# Designing an antibody against a DUF4031 protein

The binder, an antibody Fv, covers a surface of arginines, lysines and histidines interspersed with aromatic and nonpolar side chains. These lie across the strands, loops and helices of the target, a DUF4031 domain-containing protein from Alphaproteobacteria. All structures are computer models, and all outcomes are predicted from them, not measured.

Target sequence: MTVYIDNARRHYRGMRMCHMVADSTEELFAMVDLIGVDRKHIQFRGLAKEHFDVCAAMRDKALAAGAVPVSSREIVRIMQSRNSS

Starting design: VH: QVQLQESGPGLVKPSETLSLTCTVSGGLIDDVQWSWIRQPPGKGLEWIGYIEIEEDTEYNPSLKSRVTISVDTAKNQFSLNLNSVTAADTAVYYCARFSGIFSSSGHYLEIEDVWGQGTPVTVSS VL: DIVMTQSPLSLPVTPGEPASMSCRSSQSVEEELGTLYLDWYLQKPGQSPQLLIYLAGYRASGVSDRFSGSGSGTNFTLKISRVEAEDVGVYYCMQAEDEPMTFGPGTKVDIK

Modelled complex:
Amino acid sequence: MTVYIDNARRHYRGMRMCHMVADSTEELFAMVDLIGVDRKHIQFRGLAKEHFDVCAAMRDKALAAGAVPVSSREIVRIMQSRNSS
Amino acid sequence: QVQLQESGPGLVKPSETLSLTCTVSGGLIDDVQWSWIRQPPGKGLEWIGYIEIEEDTEYNPSLKSRVTISVDTAKNQFSLNLNSVTAADTAVYYCARFSGIFSSSGHYLEIEDVWGQGTPVTVSS
Amino acid sequence: DIVMTQSPLSLPVTPGEPASMSCRSSQSVEEELGTLYLDWYLQKPGQSPQLLIYLAGYRASGVSDRFSGSGSGTNFTLKISRVEAEDVGVYYCMQAEDEPMTFGPGTKVDIK
């Protein structure tokens, strides 16, 4: 059961936003509950693109909680594997 | 609660430099987007630029050659200088803070704006 | 620069009735995983702009659930389910996908 997070660092309102995905919606919710991101910010729930956008501070918390750092290319690969299940 | 207030001259002569200061109260200037936006009379909003203490300064390309934004952390202020003004620079000028909010428990809650009340500037002979 | 357009530019409304306005961008404000970097502001008469909606569909703190936003790619809609007198003002969309951040020209909402 794995949560993945990239280092996209898209600039938005002084934050550096990264993508966080997981093998399942349940794992994604468990991670955001742990690091303090509100579940309401989920994007594309139940679809291949399901993710959270998290700032650098929340990325640091996710990594400390066991999230696996990945490239943006790997994020795409993970999304594709969610479709095949 | 962070509050912002613009100050500076309301009248500037053409070709001179417009200088405005935004005074921040209720909190310290931190590493978020400290921005300037303007609104010409009867028109819409135009982003001028921002400064982030740790990262960078970014300006609207249409103004980049004439604009400087700076911060004075000791005075808890940030400032706008716009060189070589013309009548087209007549506007209400706003300072603003664009950021995310975290709860006291560290939860990321939402996006936050804080705007000053705006200061009118007229460019006229 | 991403050019933002809005329609209608003037929207007369009746209290109690729904209202809708649209915003269009000259290029997509959708990032690679589909997040929409499109915010909505209200500027009430004599006031500074205030944030209503961020990321196309999330209400800012303290904003009534009468307001909702939606859209995709280049097309965005702001809806008011039941207009109230305090809703008068100019509604701006703003893209934050690419710098410089750019605003639409505004939709002016007035009571009929």

Numbering is sequential along each chain. Binder residues are marked VH or VL, and unmarked residues belong to the target. Each trial modifies the reference, the best design so far.

## Trial 1

Problem: What does VL L33F+L55F do?

Solution: The modelled interface deteriorates. VL Phe33 keeps leucine's contacts with His19, His51, Ile75 and Met79 and adds Ser72 and Val76, while VL Phe55 stays against Tyr12. However, VH Tyr50 loses its hydrogen bond to His11. More contact need not mean a better fit.

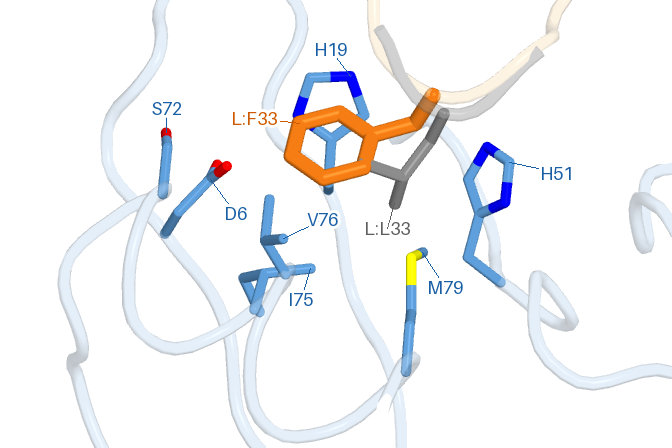
VL L33F (old side chain gray, new orange) near the target's His19, His51, Ile75 and Met79 (blue). Throughout, dashed lines are the polar contacts of just the one model drawn; some don't hold up in repeat predictions, and the text doesn't count them.

## Trial 2

Problem: How does VL G34V+D39G fare?

Solution: It is a far poorer predicted binder and cannot be placed reliably. VL Gly34 only grazes Phe44, but VL Asp39 hydrogen-bonds to Tyr12 and pairs with Arg13. Losing that carboxylate is a plausible cause, although valine might also strain the loop.

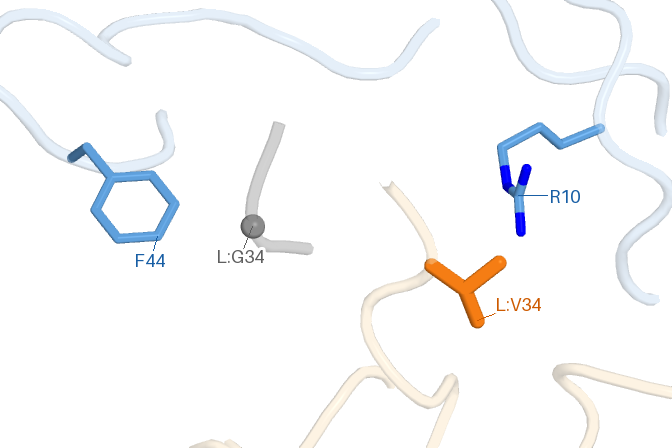
VL G34V near Arg10 and Phe44, with the variant overlaid on the reference pose.

## Trial 3

Problem: What follows from VH G100Y with VL E31Y+A96V?

Solution: The modelled interface deteriorates sharply, leaving the pose uncertain. In the reference, VH Gly100 brushes Arg13 and Met15, VL Glu31 hydrogen-bonds to His19, and VL Ala96 meets Tyr12. Every replacement is larger, so crowding is possible.

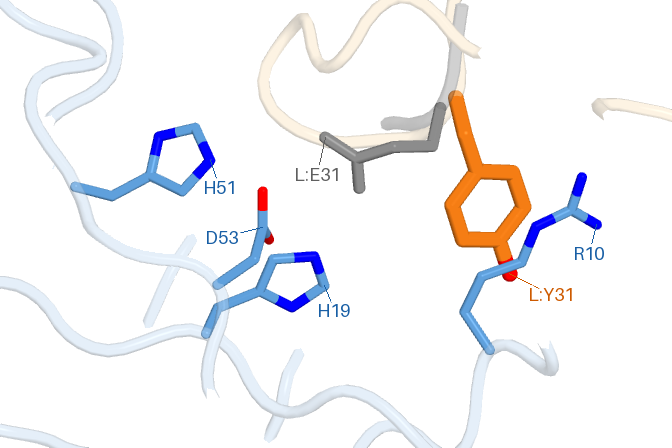
VL E31Y near Arg10, His19, His51 and Asp53.

## Trial 4

Problem: What about VH Y50L+E55Y with VL Y54V?

Solution: This is a much poorer predicted binder. The hydrogen bonds from VH Tyr50 to His11 and VL Tyr54 to His41 disappear, as does the VH Glu55 salt bridge to Arg16. Leucine and valine offer histidine neither a ring nor a hydroxyl.

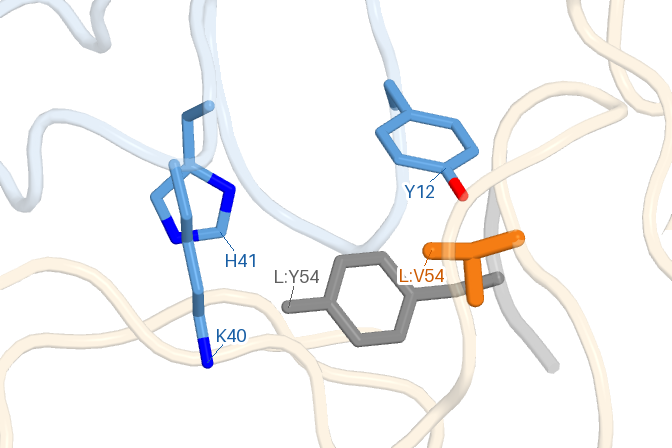
VL Y54V near Tyr12, Lys40 and His41.

## Trial 5

Problem: How does VH E52T+G100Y compare?

Solution: The modelled interface deteriorates. VH Tyr100 rests against Met15, but the short, neutral VH Thr52 loses glutamate's bonds to His11 and Arg16. His11 also loses hydrogen bonds to VH Tyr50 and VL Glu99, and these polar losses probably outweigh the added packing.

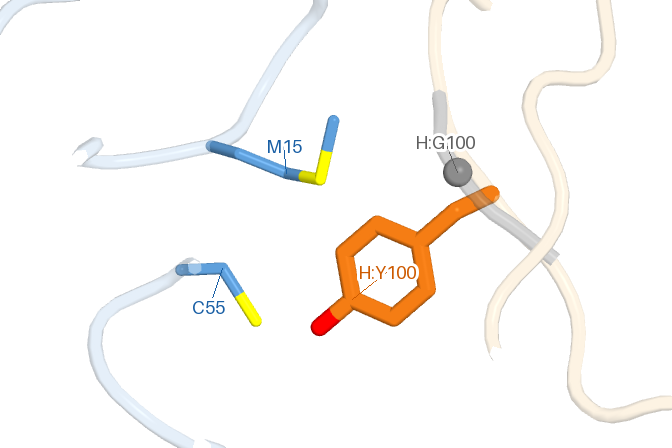
VH G100Y near Met15 and Cys55.

## Trial 6

Problem: What happens with VH Y50F+I111N and VL Y54R?

Solution: A far poorer predicted binder results, with no dependable pose. The mutations remove the hydroxyls that bond to His11 and His41, along with the isoleucine lying against Arg13. VL Arg54 may also be repelled by this basic surface.

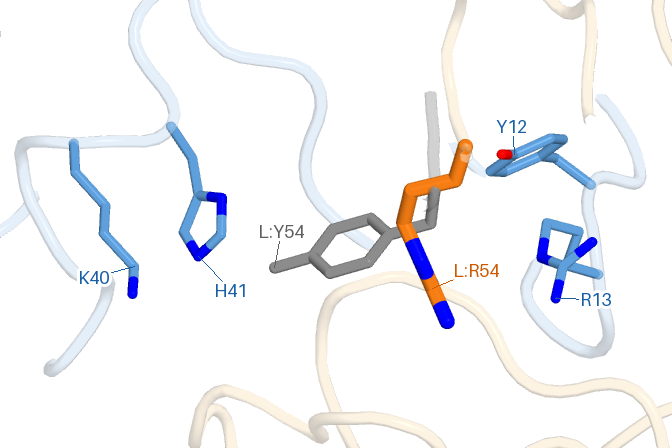
VL Y54R near Tyr12, Arg13, Lys40 and His41.

## Trial 7

Problem: What does VL E31D+Y58F do?

Solution: The modelled interface improves, and this becomes the reference. The shorter VL Asp31 keeps the His19 hydrogen bond and adds a salt bridge to Arg10. VL Phe58 gives up hydrogen bonds to Gln43 and the Ile42 backbone but lies against His41 and Gln43. Elsewhere, VH Glu110 pairs with Lys40. Better charge pairing may explain the gain, though neither mutation is tested alone.

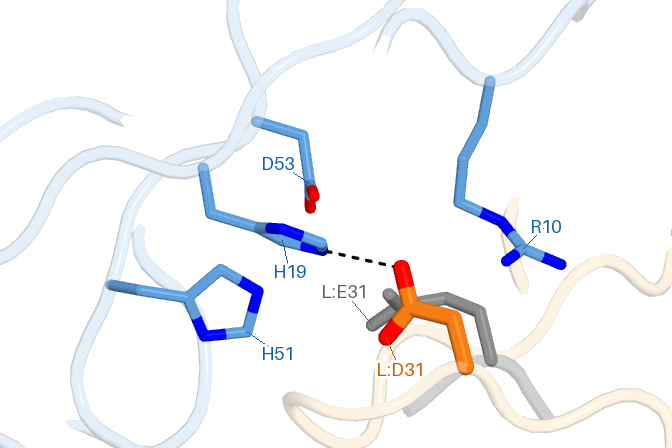
VL E31D near Arg10, His19, His51 and Asp53.

## Trial 8

Problem: How does VH I111P with VL A96M fare?

Solution: Predicted binding is essentially unchanged, so the reference stays. VH Pro111 loses isoleucine's packing against Tyr12 and Arg13, while VL Met96 keeps alanine's Tyr12 contact and reaches Arg13. The effects may cancel.

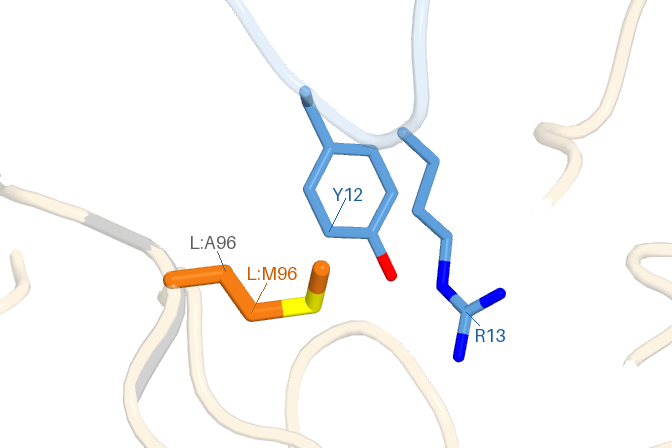
VL A96M near Tyr12 and Arg13.

## Trial 9

Problem: What follows from VH F102I with VL F58I?

Solution: The variant is a poorer predicted binder. VH Ile102 loses the ring's contacts with Met15 and Cys55, and VL Ile58 keeps His41 but trades Gln43 for Lys40. The bonds from VH Tyr50 to His11 and VL Asp31 to Arg10 also go, suggesting that the rings help seat the binder.

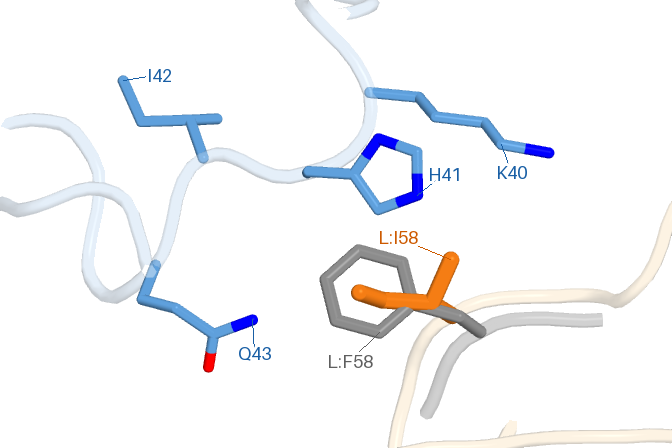
VL F58I near Lys40, His41, Ile42 and Gln43.

## Trial 10

Problem: What about VL D31W+T35H?

Solution: The modelled interface deteriorates severely, and no trustworthy pose emerges. VL Asp31 bonds to Arg10 and His19, and VL Thr35 to His51 and Asp53. Bulky rings probably fit this polar network badly.

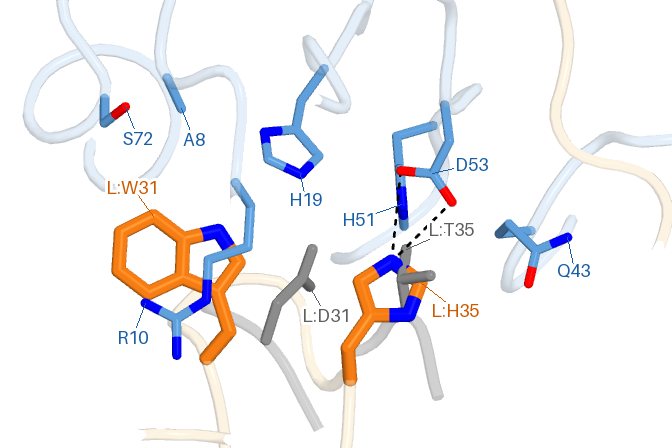
VL D31W+T35H near Arg10, His19, His51 and Asp53.

## Trial 11

Problem: How does VH D113L with VL Y37F compare?

Solution: It is a much poorer predicted binder whose placement is unclear. Leucine cannot replace the VH Asp113 salt bridge to Arg13. That seems the likelier cause, since VL Phe37 retains the ring that meets Arg10 and Tyr12 in the reference, but the hydroxyl may matter too.

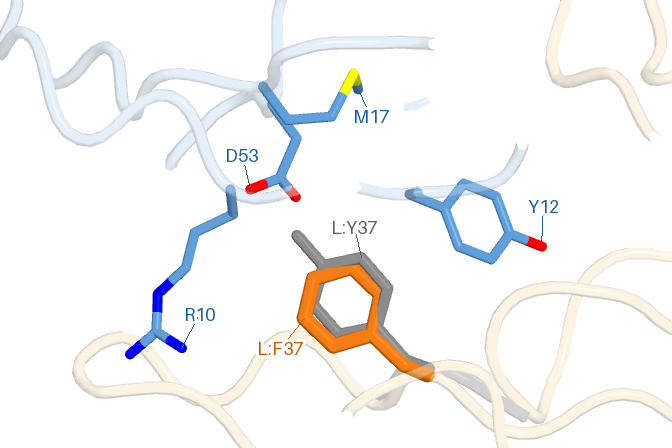
VL Y37F near Arg10, Tyr12, Met17 and Asp53.

## Trial 12

Problem: What happens with VH S99G and VL Y54F+L55Q?

Solution: The modelled interface deteriorates. VH residue 99 remains marginal, and VL Gln55 stays against Tyr12 while adding a hydrogen bond to Gln43. VL Phe54 still touches His41 but cannot hydrogen-bond to it, and VH Tyr50 loses its bond to His11. Those losses may dominate.

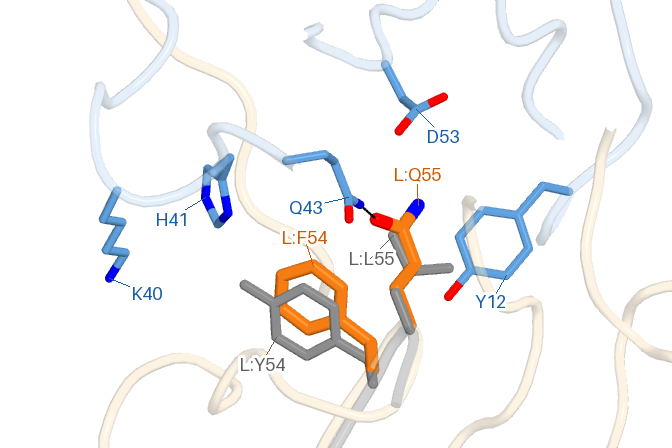
VL Y54F+L55Q near Tyr12, His41 and Gln43.

## Trial 13

Problem: What does VH S99A with VL L55N do?

Solution: It gives a far poorer predicted binder. VH Ala99 still skims Arg13 and VL Asn55 still meets Tyr12, although packing is lost between VL Asp31 and His19 and between VL Asp39 and Tyr12. These modest changes do not readily explain so large a drop.

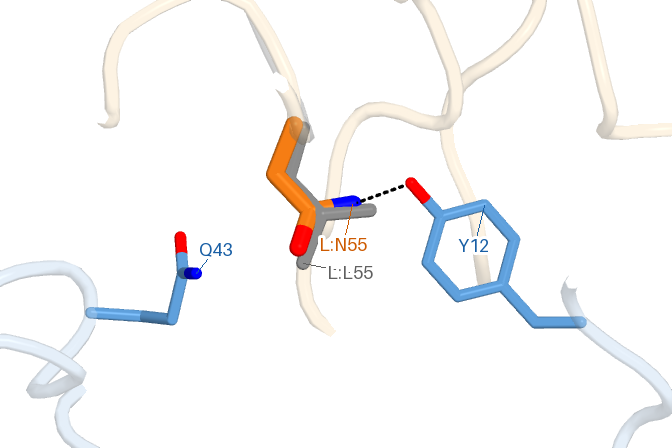
VL L55N near Tyr12 and Gln43.

## Trial 14

Problem: How does VL D31R+D39P fare?

Solution: The modelled interface deteriorates greatly, with the pose unresolved. The mutations remove acidic partners of Arg10 and Arg13. The new arginine probably meets repulsion, and proline may distort the backbone.

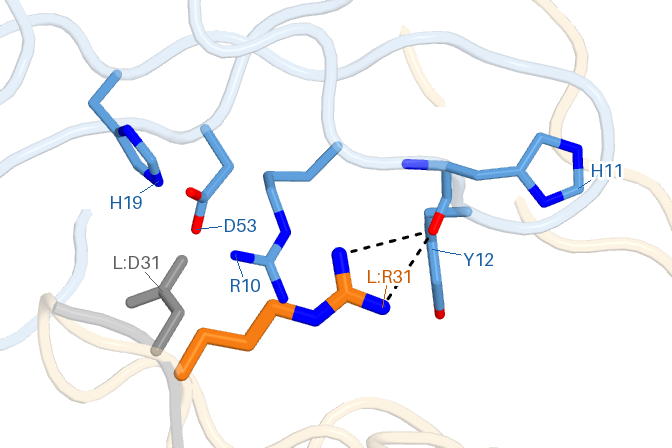
VL D31R near Arg10, His19 and Asp53.

## Trial 15

Problem: What follows from VH I101V+Y108L with VL E30V?

Solution: The result is a much poorer predicted binder. Before and after, VH residue 101 makes no lasting contact and VH residue 108 only glancing ones. The clearest loss is the VL Glu30 salt bridge to Lys49, though its share of the effect is unknown.

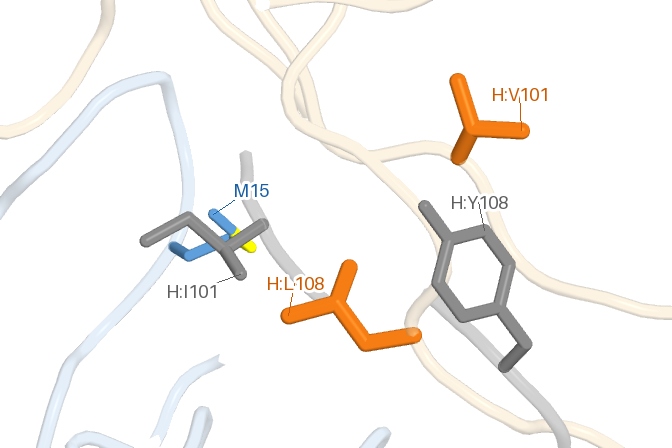
VH I101V+Y108L near Met15, with the reference overlaid on the new pose.

## Trial 16

Problem: What about VH S99G with VL A96M+E97Y?

Solution: This is a better predicted binder and becomes the reference. VH Gly99, like serine, only brushes Arg13. VL Met96 extends from Tyr12 to Arg13, this time with VH Ile111 retained. VL Tyr97 replaces a salt bridge to Arg10 with packing and hydrogen bonds, including a backbone bond. Arg10 also loses its salt bridges to VL Asp31 and VL Glu32, so close fit may compensate for charge pairing here. No mutation can be credited individually.

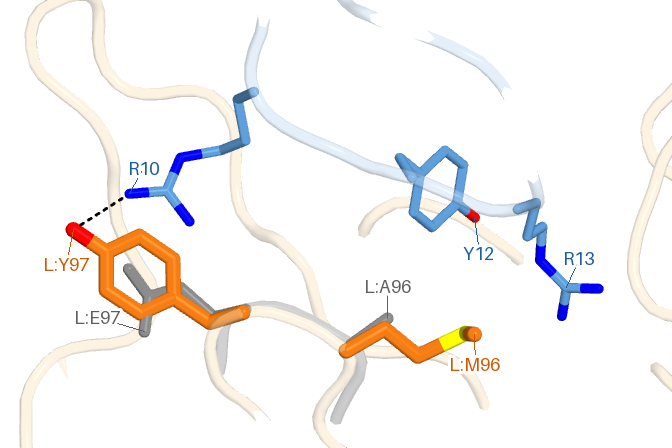
VL A96M+E97Y near Arg10, Tyr12 and Arg13.

## Trial 17

Problem: How does VH Y50H+G106A with VL L33A compare?

Solution: The modelled interface deteriorates sharply, and the pose changes. VH His50 loses hold of His11, while VH Ala106 gains a backbone hydrogen bond to Lys49. VL Ala33 touches Ser71 instead of His19, His51, Ile75 and Met79, and is probably too small to anchor the loop there.

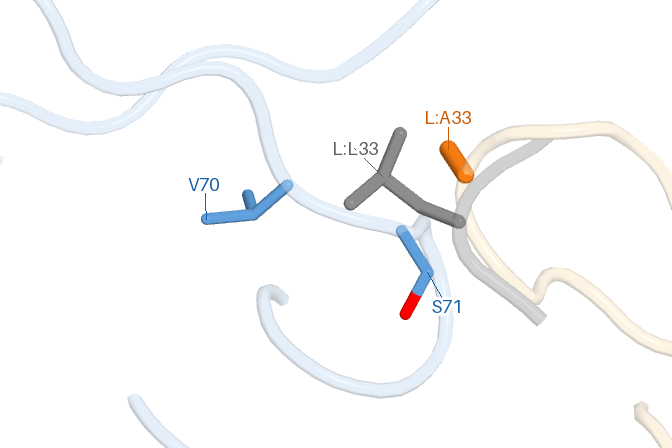
VL L33A near Val70 and Ser71, with the reference overlaid on the new pose.

## Trial 18

Problem: What happens with VH E52L+G99I?

Solution: It is a poorer predicted binder. VH Ile99 still only grazes Arg13, and VH Leu52 loses glutamate's bonds to His11 and Arg16. New contacts elsewhere with Arg13, Met15 and Met58 apparently fail to compensate.

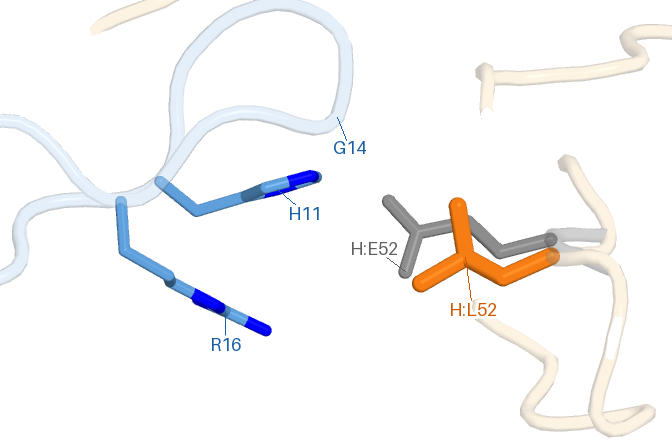
VH E52L near His11, Gly14 and Arg16.

## What this target wants

The best design comes from trial 16. It carries VH S99G and VL E31D+Y58F+A96M+E97Y and is a far better predicted binder than the start, with a confidently modelled interface.

Final design: VH: QVQLQESGPGLVKPSETLSLTCTVSGGLIDDVQWSWIRQPPGKGLEWIGYIEIEEDTEYNPSLKSRVTISVDTAKNQFSLNLNSVTAADTAVYYCARFGGIFSSSGHYLEIEDVWGQGTPVTVSS VL: DIVMTQSPLSLPVTPGEPASMSCRSSQSVEDELGTLYLDWYLQKPGQSPQLLIYLAGFRASGVSDRFSGSGSGTNFTLKISRVEAEDVGVYYCMQMYDEPMTFGPGTKVDIK

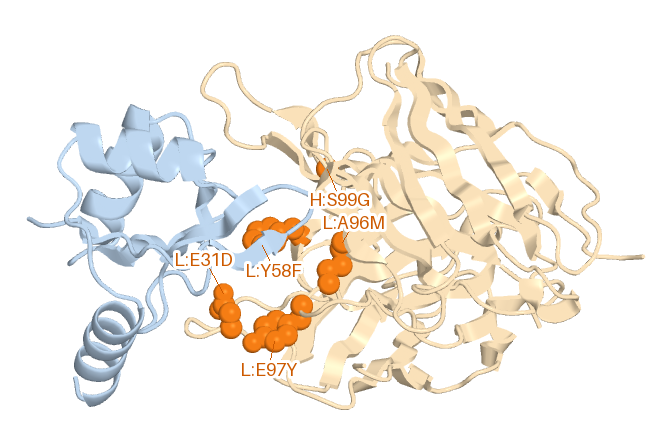
The final complex, with the target pale blue, the binder pale orange and the mutated side chains as orange spheres.

Because the mutations come in groups, preferences at single positions are inferences. The predictions favor acids facing the target's basic residues: VL Asp39 and VH Asp113 at Arg13, VH Glu52 at Arg16, and VL Glu30 at Lys49. They also favor tyrosines that both pack and hydrogen-bond: VH Tyr50 at His11, VL Tyr54 at His41, and VL Tyr97 at Arg10.

Around Tyr12, the preferred side chains include the nonpolar VL Leu55, VL Met96 and VH Ile111, while VH Phe102 and VL Phe58 lay rings against Met15 and His41 respectively. Near His19 and His51, the models favor the small, polar VL Asp31 and VL Thr35 beside the medium-sized VL Leu33.

The predictions argue against crowding that loop, enlarging or shrinking its leucine, removing the hydroxyls that bond to histidines, giving up salt bridges without replacement contacts, and bringing arginine to this already basic surface.